Scientist: The target is a bacterial addiction module antidote protein of the HigA family: MRMHNPPHPGEIIREFCIAPLNLSVTEAADALGVTRKTLSTLLNGRSGISPEMALRLSKVFGRTPEGWLRLQLQFDLWKTQQSVDIRKLKRVEANV

The starting antibody Fv, numbered sequentially along each chain, is: VH: QITLKESGPTLVKPTQTLTLTCTVSGFSVSEARLHWIRQPPGKALEWLGVIFRSDGPFYNAAFMSRLTITKDNSKNQVVLTMNNMDPVDTATYYCARLVGITVGIGYWGQGTLVTVSS VL: DIQMTQSPSSLSASVGDRVTITCKASQDVFTDLAWYQQKPGKAPKLLIYDASSRYTGVPDRFSGSGYGTDFTFTISSLQPEDIATYFCQQKLQFPWTFGQGTKLEIK

Structure prediction before any mutation:
């Protein structure tokens, strides 16, 4: 599942949904049924795609809700891997 | 009308750096969202990376150590640079653009075959 | 990475035959799957998106179905111009990954 420095989902929404449809942030927020602040925070990478937002994005712009959440997963996992050290952890094995 | 065209060398020696250029028309590269994809002979396509309008590039982890994607707005071009070429990197290289997130890759260049051999 | 496996790897059929190609994902991709046609020496051409939706200008003899990990691409009545390699692509997550293709030939 390996993409180096994957885009934040907000950039995907901006580049593939909002810009191609020539929408303002306000118009996109209205279509999604959220406040402009809520959408702007997501587009600027200060928040992530919640399950509720994934359902809204899917209805308004397409893709499965799971597809939208997968973009968030890839970003979060990569970002966390940059700061979390797990090298000292060991696999716990089942007794046989 | 949106068109994409790859250009660059067709033969590269092992260890050399490949530079390919995608020249676009019908839109400005400053507004571009372009992907690089390659196809080794007889094998599956491999997604290399993407460059967005104001952000990126973003790379497939398998290639990120050797791969650079940049824009040249003055020439309306996107440039792929891949270091330390090896015979296994022999492939047809495409630049491509999505129709949209739901639909997928609808605009492809003609592709350019790059052969890596001594 | 999500691995995409197609079958068969090659196929011979007669004009007018119904042709079926399958694609299996190594993990659930829901309906985030596309099918492409690639003729020798040419760039791929998008045929099907979202597992079952035909792209603009694609003849209705081409169809797709499936959900999750198992997908089917069908040509309802094979035409001579359908000689090509066909492959699937998952669009669920980056990196996008592609099937190795099914080479279709006319008997």
């Amino acid at each position: 599942m390996r993409m180096h420095n994957p885009p934040h989902p907000g950039e995907i929404i901006r580049e593939f949904c909002i810009a191609p449809l020539n929408l303002s942030v306000t118009e996109a927020a209205d279509a999604l049924g959220v406040t402009r602040k809520t959408l702007s925070t997501l587009l600027n990478g200060r928040s992530g795609i919640s399950p509720e937002m994934a359902l809204r994005l899917s209805k308004v712009f397409g893709r499965t809700p799971e597809g939208w959440l997968r973009l968030q997963l890839q970003f979060d996992l990569w970002k966390t891997q940059q700061s979390v050290d797990i090298r000292k952890l060991k696999r716990v094995e089942a007794n046989v | 009308q949106i068109t994409l065209k790859e250009s660059g060398p067709t033969l590269v020696k092992p260890t050399q750096t490949l530079t390919l250029t995608c020249t676009v028309s019908g839109f400005s590269v400053s507004e571009a969202r372009l992907h690089w994809i390659r196809q080794p002979p007889g094998k599956a396509l491999e997604w290399l990376g993407v460059i967005f309008r104001s952000d990126g590039p973003f790379y497939n982890a398998a290639f990120m150590s050797r791969l650079t994607i940049t824009k040249d707005n003055s020439k309306n071009q996107v440039v792929l640079t891949m270091n330390n070429m090896d015979p296994v990197d022999t492939a047809t290289y495409y630049c491509a653009r999505l129709v949209g997130i739901t639909v997928g890759i609808g605009y492809w260049g003609q592709g350019t075959l790059v052969t890596v051999s001594s | 990475d999500i691995q995409m496996t197609q079958s068969p790897s090659s196929l011979s059929a007669s004009v007018g035959d119904r042709v079926t190609i399958t694609c299996k994902a190594s993990q659930d991709v829901f309906t985030d799957l596309a099918w492409y046609q690639q003729k020798p020496g040419k760039a791929p051409k998008l045929l099907i998106y979202d597992a079952s939706s035909r792209y603009t200008g694609v003849p209705d003899r081409f169809s797709g179905s499936g959900y999750g990990t198992d997908f089917t691409f069908t040509i309802s009545s094979l035409q001579p111009e359908d000689i090509a390699t066909y492959f699937c692509q998952q669009k669920l997550q980056f990196p996008w990954t592609f099937g190795q293709g099914t080479k279709l030939e006319i008997k």

Colleague: All the structures and binding outcomes here are predicted rather than measured.

Scientist: In the first trial, does leucine in place of VH Phe52 improve or worsen binding?

Colleague: Neither; the prediction looks neutral. This CDR-H2 phenylalanine touches target Pro7, Glu11, Ile12, Glu15 and Phe16. Leucine keeps only the last two, so a smaller hydrophobic group may suffice. The starting design stays as our reference, the best so far.

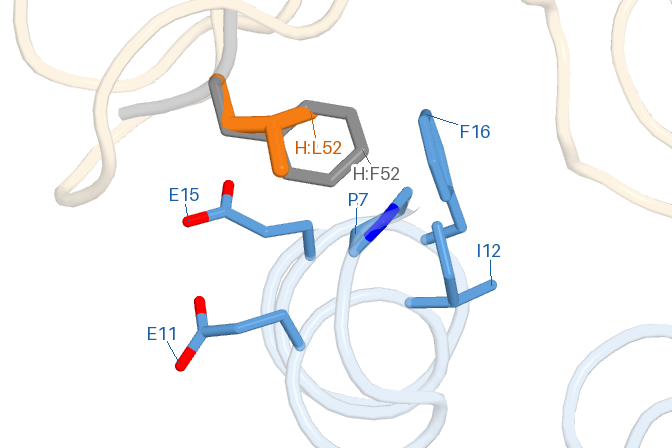
Leucine (orange) in place of VH Phe52 (gray), with target Pro7, Glu11, Ile12, Glu15 and Phe16 in blue. Only one of the repeated predictions is pictured each time, with dashes for its possible hydrogen bonds; the description keeps to bonds found in a majority of the models.

Scientist: True or false: histidine in place of VH Asp55, with lysine in place of VL Gln93, would outperform the reference.

Colleague: False, it is predicted to underperform. Asp55 sits near the like-charged target Glu11, while Gln93 hydrogen-bonds to target Arg70. Lysine might repel that arginine, but the variant has no reliable pose, and neither mutation can be blamed alone.

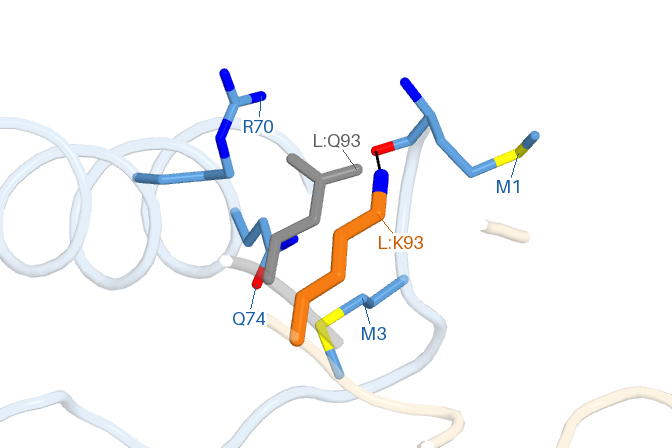
Lysine in place of VL Gln93, with target Arg70 and Gln74.

Scientist: Does arginine in place of VL Phe30 gain or lose affinity?

Colleague: It loses predicted affinity. The CDR-L1 ring rests against target Thr64 and Glu66. Losing that packing may matter, although the variant's placement is too uncertain to say what arginine does.

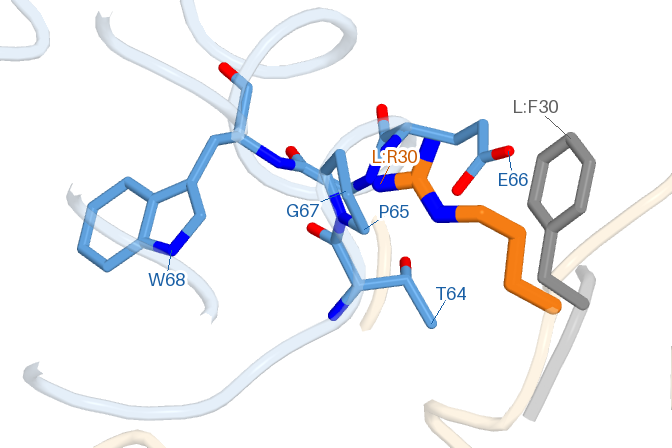
Arginine in place of VL Phe30, overlaid on the reference pose, with target Thr64 and Glu66.

Scientist: Do alanine in place of VH Phe52 and tryptophan in place of VH Phe58 together push affinity up or down?

Colleague: Down, by prediction. Both original rings meet target Pro7, and Phe58 also covers target Met3, Asn5 and Pro6. Shrinking one while enlarging the other could spoil the fit, but no dependable complex emerges to show how.

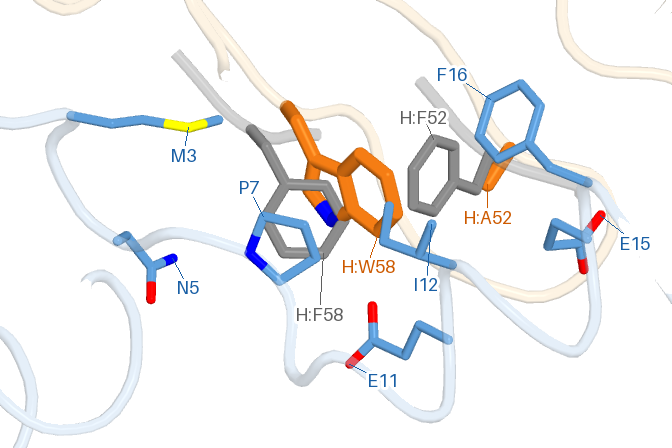
Alanine in place of VH Phe52 and tryptophan in place of VH Phe58, with target Met3, Pro7 and Phe16.

Scientist: Is the binder stronger with arginine in place of VH Gly56, tyrosine in place of VH Leu98 and threonine in place of VL Leu92?

Colleague: Yes, it is predicted to be stronger, and becomes the reference. Where glycine has no stable contact, arginine forms a salt bridge with target Glu11, and VH Asp55 no longer crowds that glutamate. Tyrosine keeps the contact with target Phe16, and threonine those with target Arg63 and Arg70. Better charge pairing is a plausible cause, though this trial doesn't isolate it.

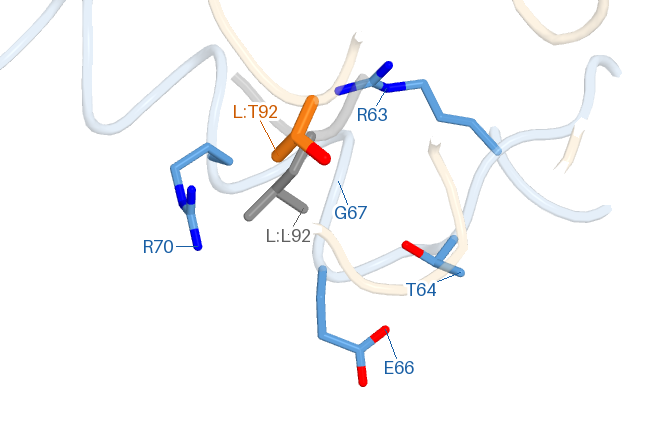
Threonine in place of VL Leu92, with target Arg63 and Arg70.

Scientist: Should leucine in place of VH Phe58 be considered a downgrade?

Colleague: Yes, a predicted downgrade. Phenylalanine lies against target Met3, Pro6 and Pro7, whereas the leucine variant cannot be placed reliably. Aromatic faces often pack well against prolines, which may be what leucine lacks.

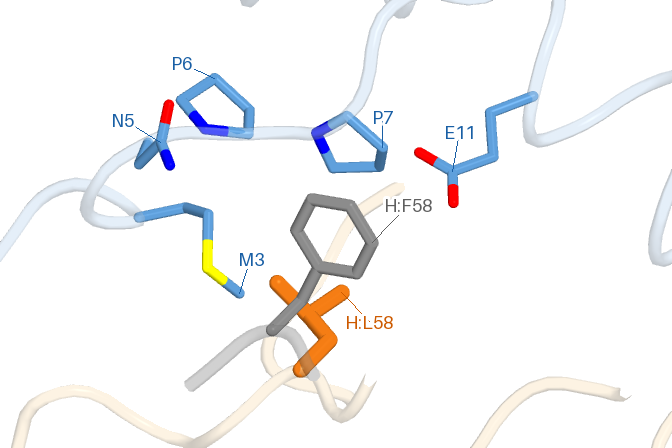
Leucine in place of VH Phe58, with target Met3, Pro6 and Pro7.

Scientist: Does threonine in place of VH Phe58 improve or worsen binding?

Colleague: It worsens predicted binding. The pose is again uncertain, but a short, polar side chain seems poorly suited to covering that methionine and proline surface.

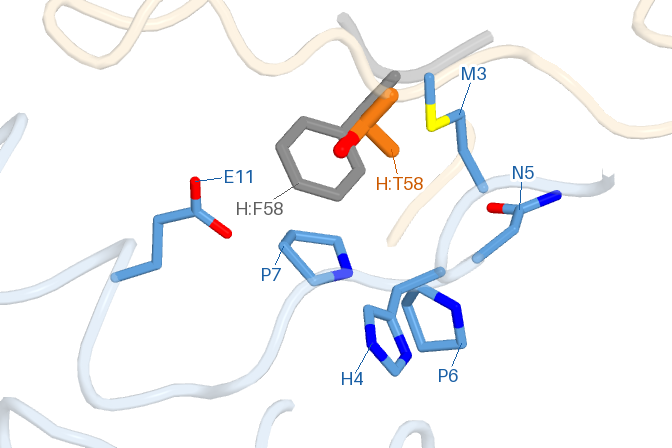
Threonine in place of VH Phe58, with target Met3, Pro6 and Pro7.

Scientist: True or false: arginine in place of VL Trp96 would outperform the reference.

Colleague: False, the two are expected to tie, so the reference stays. This CDR-L3 tryptophan only grazes target Phe16. Arginine brings a like charge near target Arg63, while VH Arg53 gains contacts with target Glu15 and Pro20, so gains and losses may cancel.

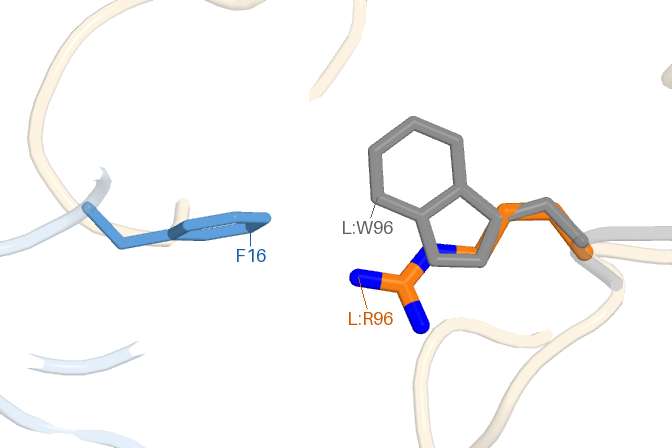
Arginine in place of VL Trp96, with target Phe16.

Scientist: Does tyrosine in place of VL Trp96 gain or lose affinity?

Colleague: It gains computed affinity and is carried forward. Tyrosine also just brushes target Phe16, so direct contact doesn't explain it. The benefit may be indirect: VH Arg53 gains a hydrogen bond to the target Glu15 backbone and reaches target Pro20, though the neutral arginine variant shares those changes.

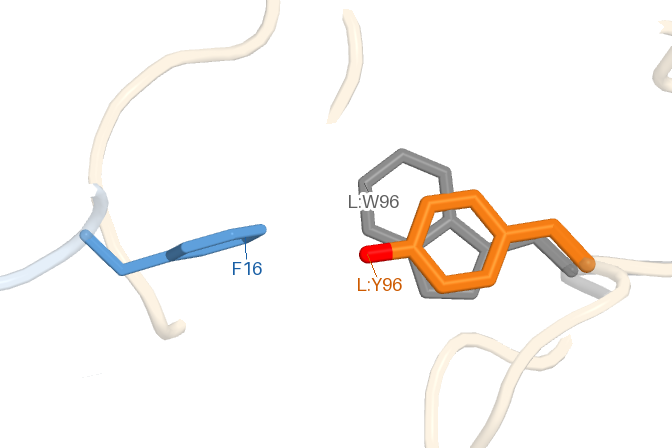
Tyrosine in place of VL Trp96, with target Phe16.

Scientist: Does leucine in place of VL Thr92 push affinity up or down?

Colleague: Up, by prediction, so the starting residue returns to the reference. Both residues hydrogen-bond through their backbone to target Arg63 and touch target Arg70, but leucine also reaches target Gly67. Its longer nonpolar side chain probably fills the space beside that glycine better.

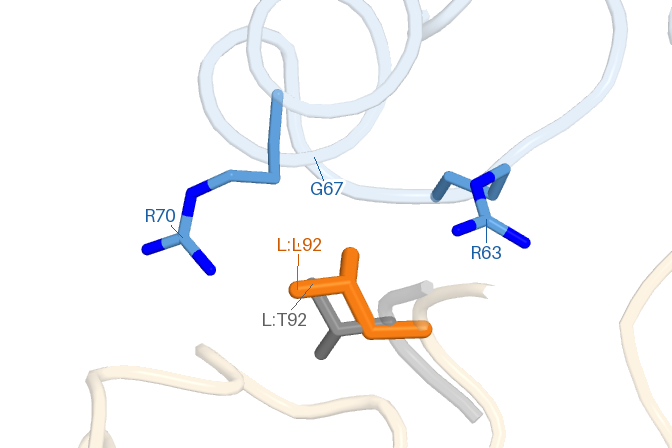
Leucine in place of VL Thr92, with target Arg63, Gly67 and Arg70.

Scientist: Is the binder stronger with tryptophan in place of VH Ile101 and valine in place of VL Leu92?

Colleague: No, it is modelled as weaker. In CDR-H3, tryptophan trades target Leu21 for Arg63 and Trp68. Valine loses target Gly67 and the backbone bond to Arg63. Like threonine, it may be too short, but tryptophan's bulk could also be responsible.

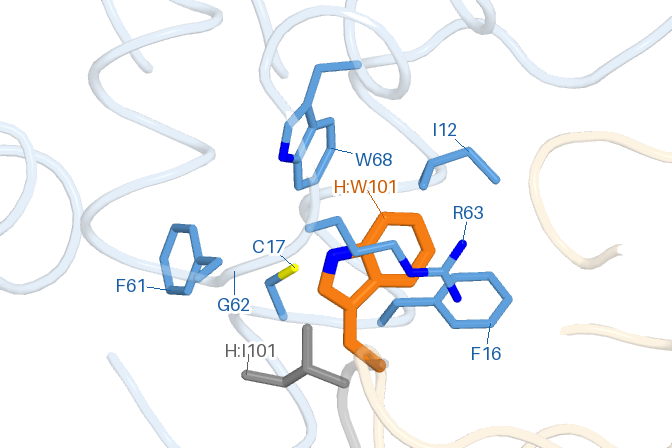
Tryptophan in place of VH Ile101, with target Phe16, Cys17, Phe61, Arg63 and Trp68.

Scientist: Is tyrosine in place of VL Asp28 a downgrade?

Colleague: Yes, a computed downgrade. Both bond to target Arg70 through their backbone, so the contacts offer no clear explanation. Aspartate's negative charge may help near that arginine.

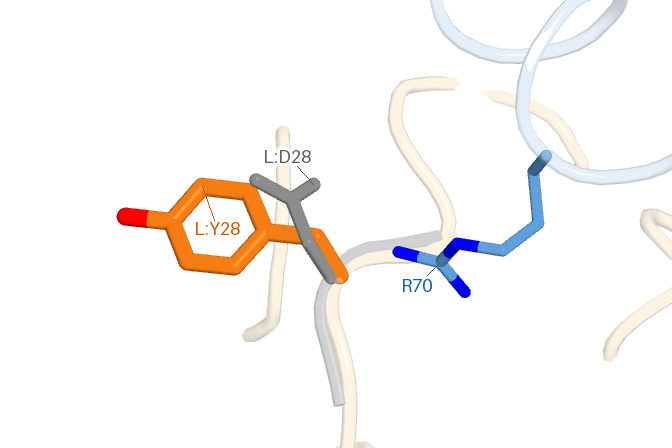
Tyrosine in place of VL Asp28, with target Arg70.

Scientist: Can you tell me whether alanine in place of VL Tyr96 improves or worsens binding?

Colleague: It greatly worsens predicted binding. The light touch on target Phe16 disappears, VH Tyr98 also loses Phe16, and VH Arg33 loses its salt bridge to target Glu15. Since tryptophan and arginine are tolerated, I infer that a large residue here supports the neighbouring loops.

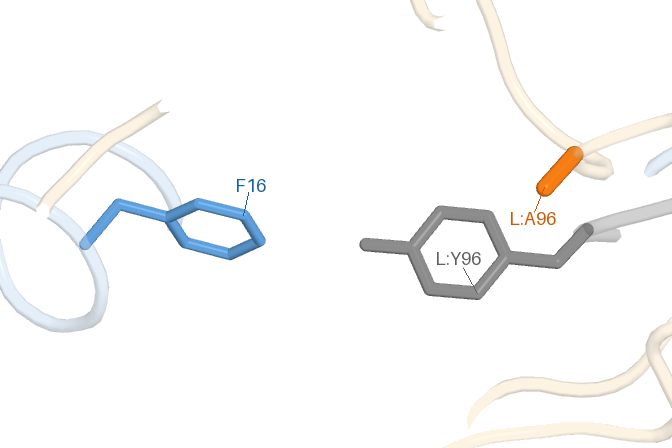
Alanine in place of VL Tyr96, with target Phe16.

Scientist: True or false: serine in place of VL Pro95 would outperform the reference.

Colleague: False, it is expected to underperform. Proline sits against target Met3, which serine hardly reaches, and framework VH Trp47 loses that methionine too. The rigid ring probably shapes CDR-L3 to receive the target's N-terminus.

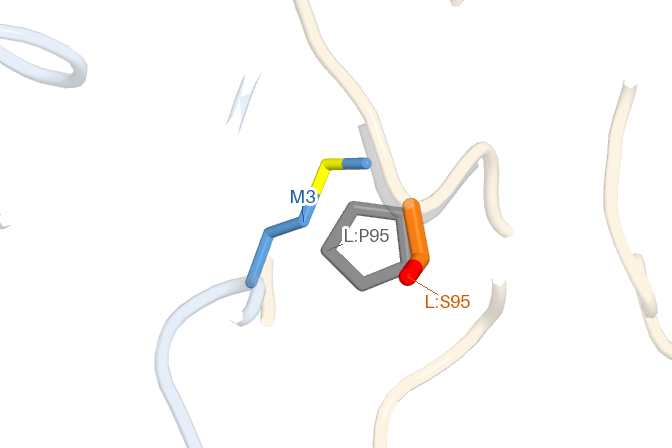
Serine in place of VL Pro95, with target Met3.

Scientist: Does arginine in place of VH Phe52 gain or lose affinity?

Colleague: It loses a great deal of predicted affinity. Arginine forms a salt bridge with target Glu11 but gives up target Pro7. VH Trp47 also loses target Met3, and VH Arg53 a hydrogen bond to target Glu15. Given that leucine is tolerated, this position seems to need hydrophobic packing more than a charge pair.

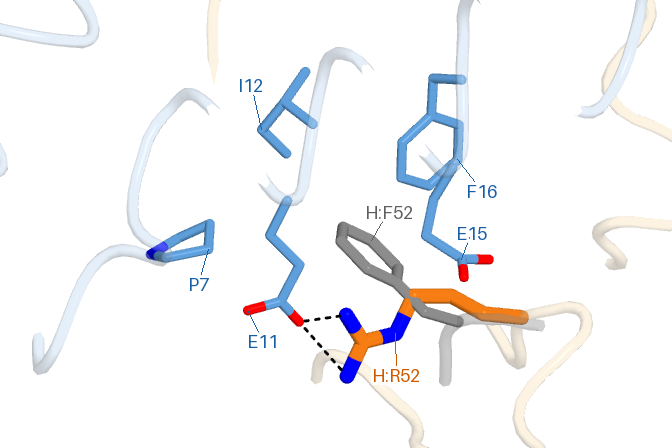
Arginine in place of VH Phe52, with target Pro7, Glu11, Glu15 and Phe16.

Scientist: Does valine in place of VH Arg33 push affinity up or down?

Colleague: Up in the prediction, making this the reference. The CDR-H1 arginine's salt bridge and hydrogen bond to target Glu15 go, leaving valine simply touching it. Meanwhile VH Phe52 gains target Phe16, VH Arg53 reaches target Ala19, and the VH Ser54 backbone bonds to Glu15. A smaller residue may let CDR-H2 settle better.

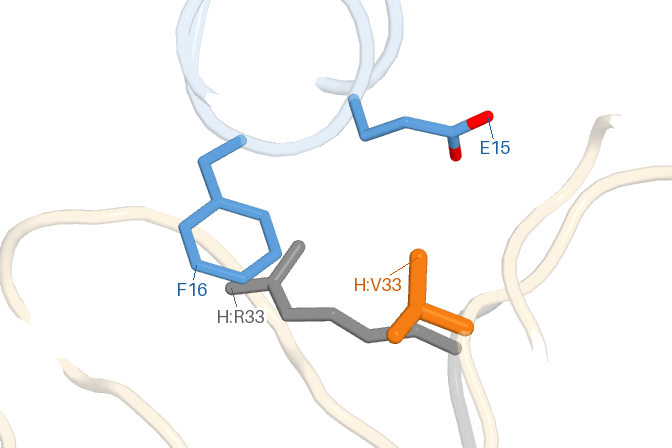
Valine in place of VH Arg33, with target Glu15 and Phe16.

Scientist: Is the binder stronger with leucine in place of VH Tyr98 and leucine in place of VH Ile101?

Colleague: Yes, stronger as modelled, and both are kept. Leu98 touches target Phe16 as tyrosine does. Leu101 retains target Phe16, Cys17, Arg63 and Trp68 and adds Phe61 and Gly62. Leucine's branching may suit this largely hydrophobic patch, though the two mutations' effects cannot be separated.

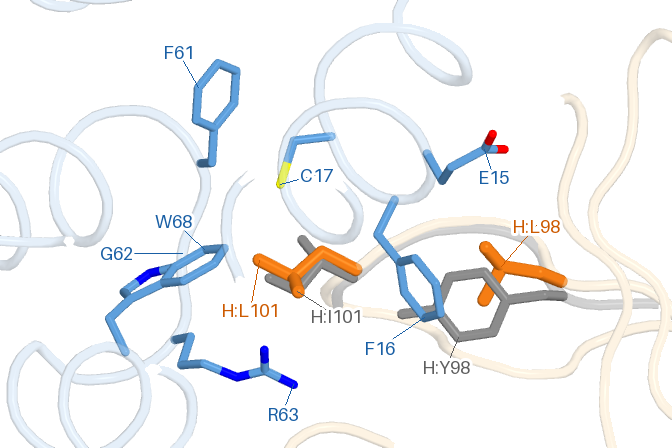
Leucines in place of VH Tyr98 and Ile101, with target Phe16, Cys17, Phe61 and Trp68.

Scientist: Should tyrosine in place of VH Arg53, with lysine in place of VL Phe30, be considered a downgrade?

Colleague: Yes, a large predicted downgrade. Tyrosine loses arginine's salt bridge and side-chain hydrogen bond to target Glu15, along with its contact with target Pro20. Lysine keeps target Thr64 and Glu66 but loses the ring's reach to Gly67 and Arg70. Either mutation, or both, could account for the drop.

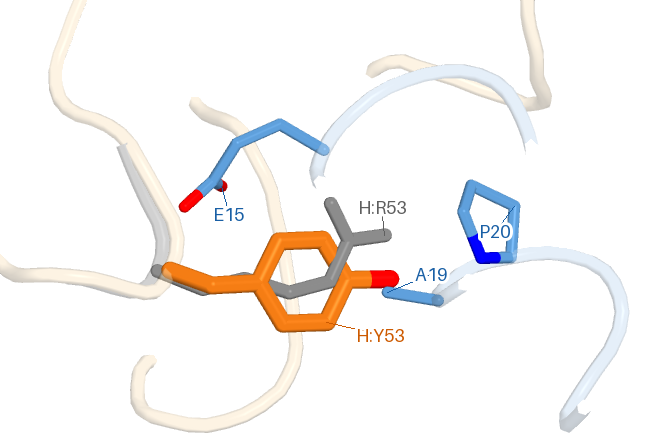
Tyrosine in place of VH Arg53, with target Glu15, Ala19 and Pro20.

Scientist: Which design is best overall?

Colleague: The one with VH Val33, Arg56 and Leu101 and VL Tyr96 as its only differences from the start. It is predicted to bind far better, with a confidently modelled interface: VH: QITLKESGPTLVKPTQTLTLTCTVSGFSVSEAVLHWIRQPPGKALEWLGVIFRSDRPFYNAAFMSRLTITKDNSKNQVVLTMNNMDPVDTATYYCARLVGLTVGIGYWGQGTLVTVSS VL: DIQMTQSPSSLSASVGDRVTITCKASQDVFTDLAWYQQKPGKAPKLLIYDASSRYTGVPDRFSGSGYGTDFTFTISSLQPEDIATYFCQQKLQFPYTFGQGTKLEIK

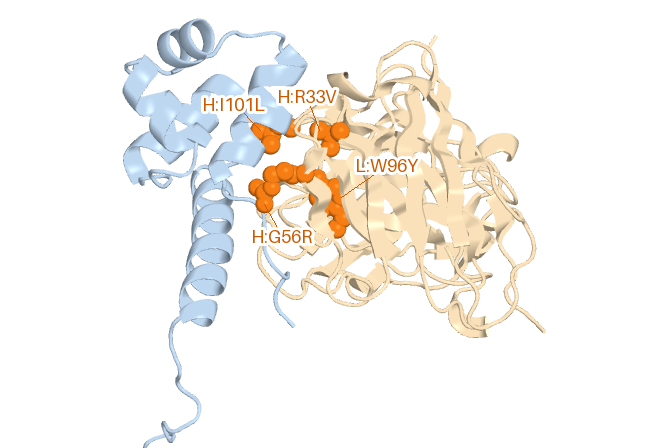
The final complex, with the target pale blue, the binder pale orange and side chains differing from the start as orange spheres.

Scientist: What does this target want from a binder?

Colleague: The predictions favor hydrophobic packing supported by well-placed charges. On VH, they favor phenylalanine at 58 against target Pro6 and Pro7, phenylalanine or leucine at 52, a compact valine at 33, and leucines at 98 and 101 around target Phe16. VH Arg53 and Arg56 pair with target Glu15 and Glu11, though neither is varied alone. On VL, they favor Asp28, Phe30 and Leu92 along the target stretch from Arg63 to Arg70, Pro95 against target Met3, and a large residue at 96, preferably tyrosine.

They disfavor leucine or threonine at VH 58, serine at VL 95, alanine at VL 96, and arginine at VH 52 or VL 30. A salt bridge alone is a poor guide: predicted binding falls with one added at VH 52 and rises with one removed at VH 33.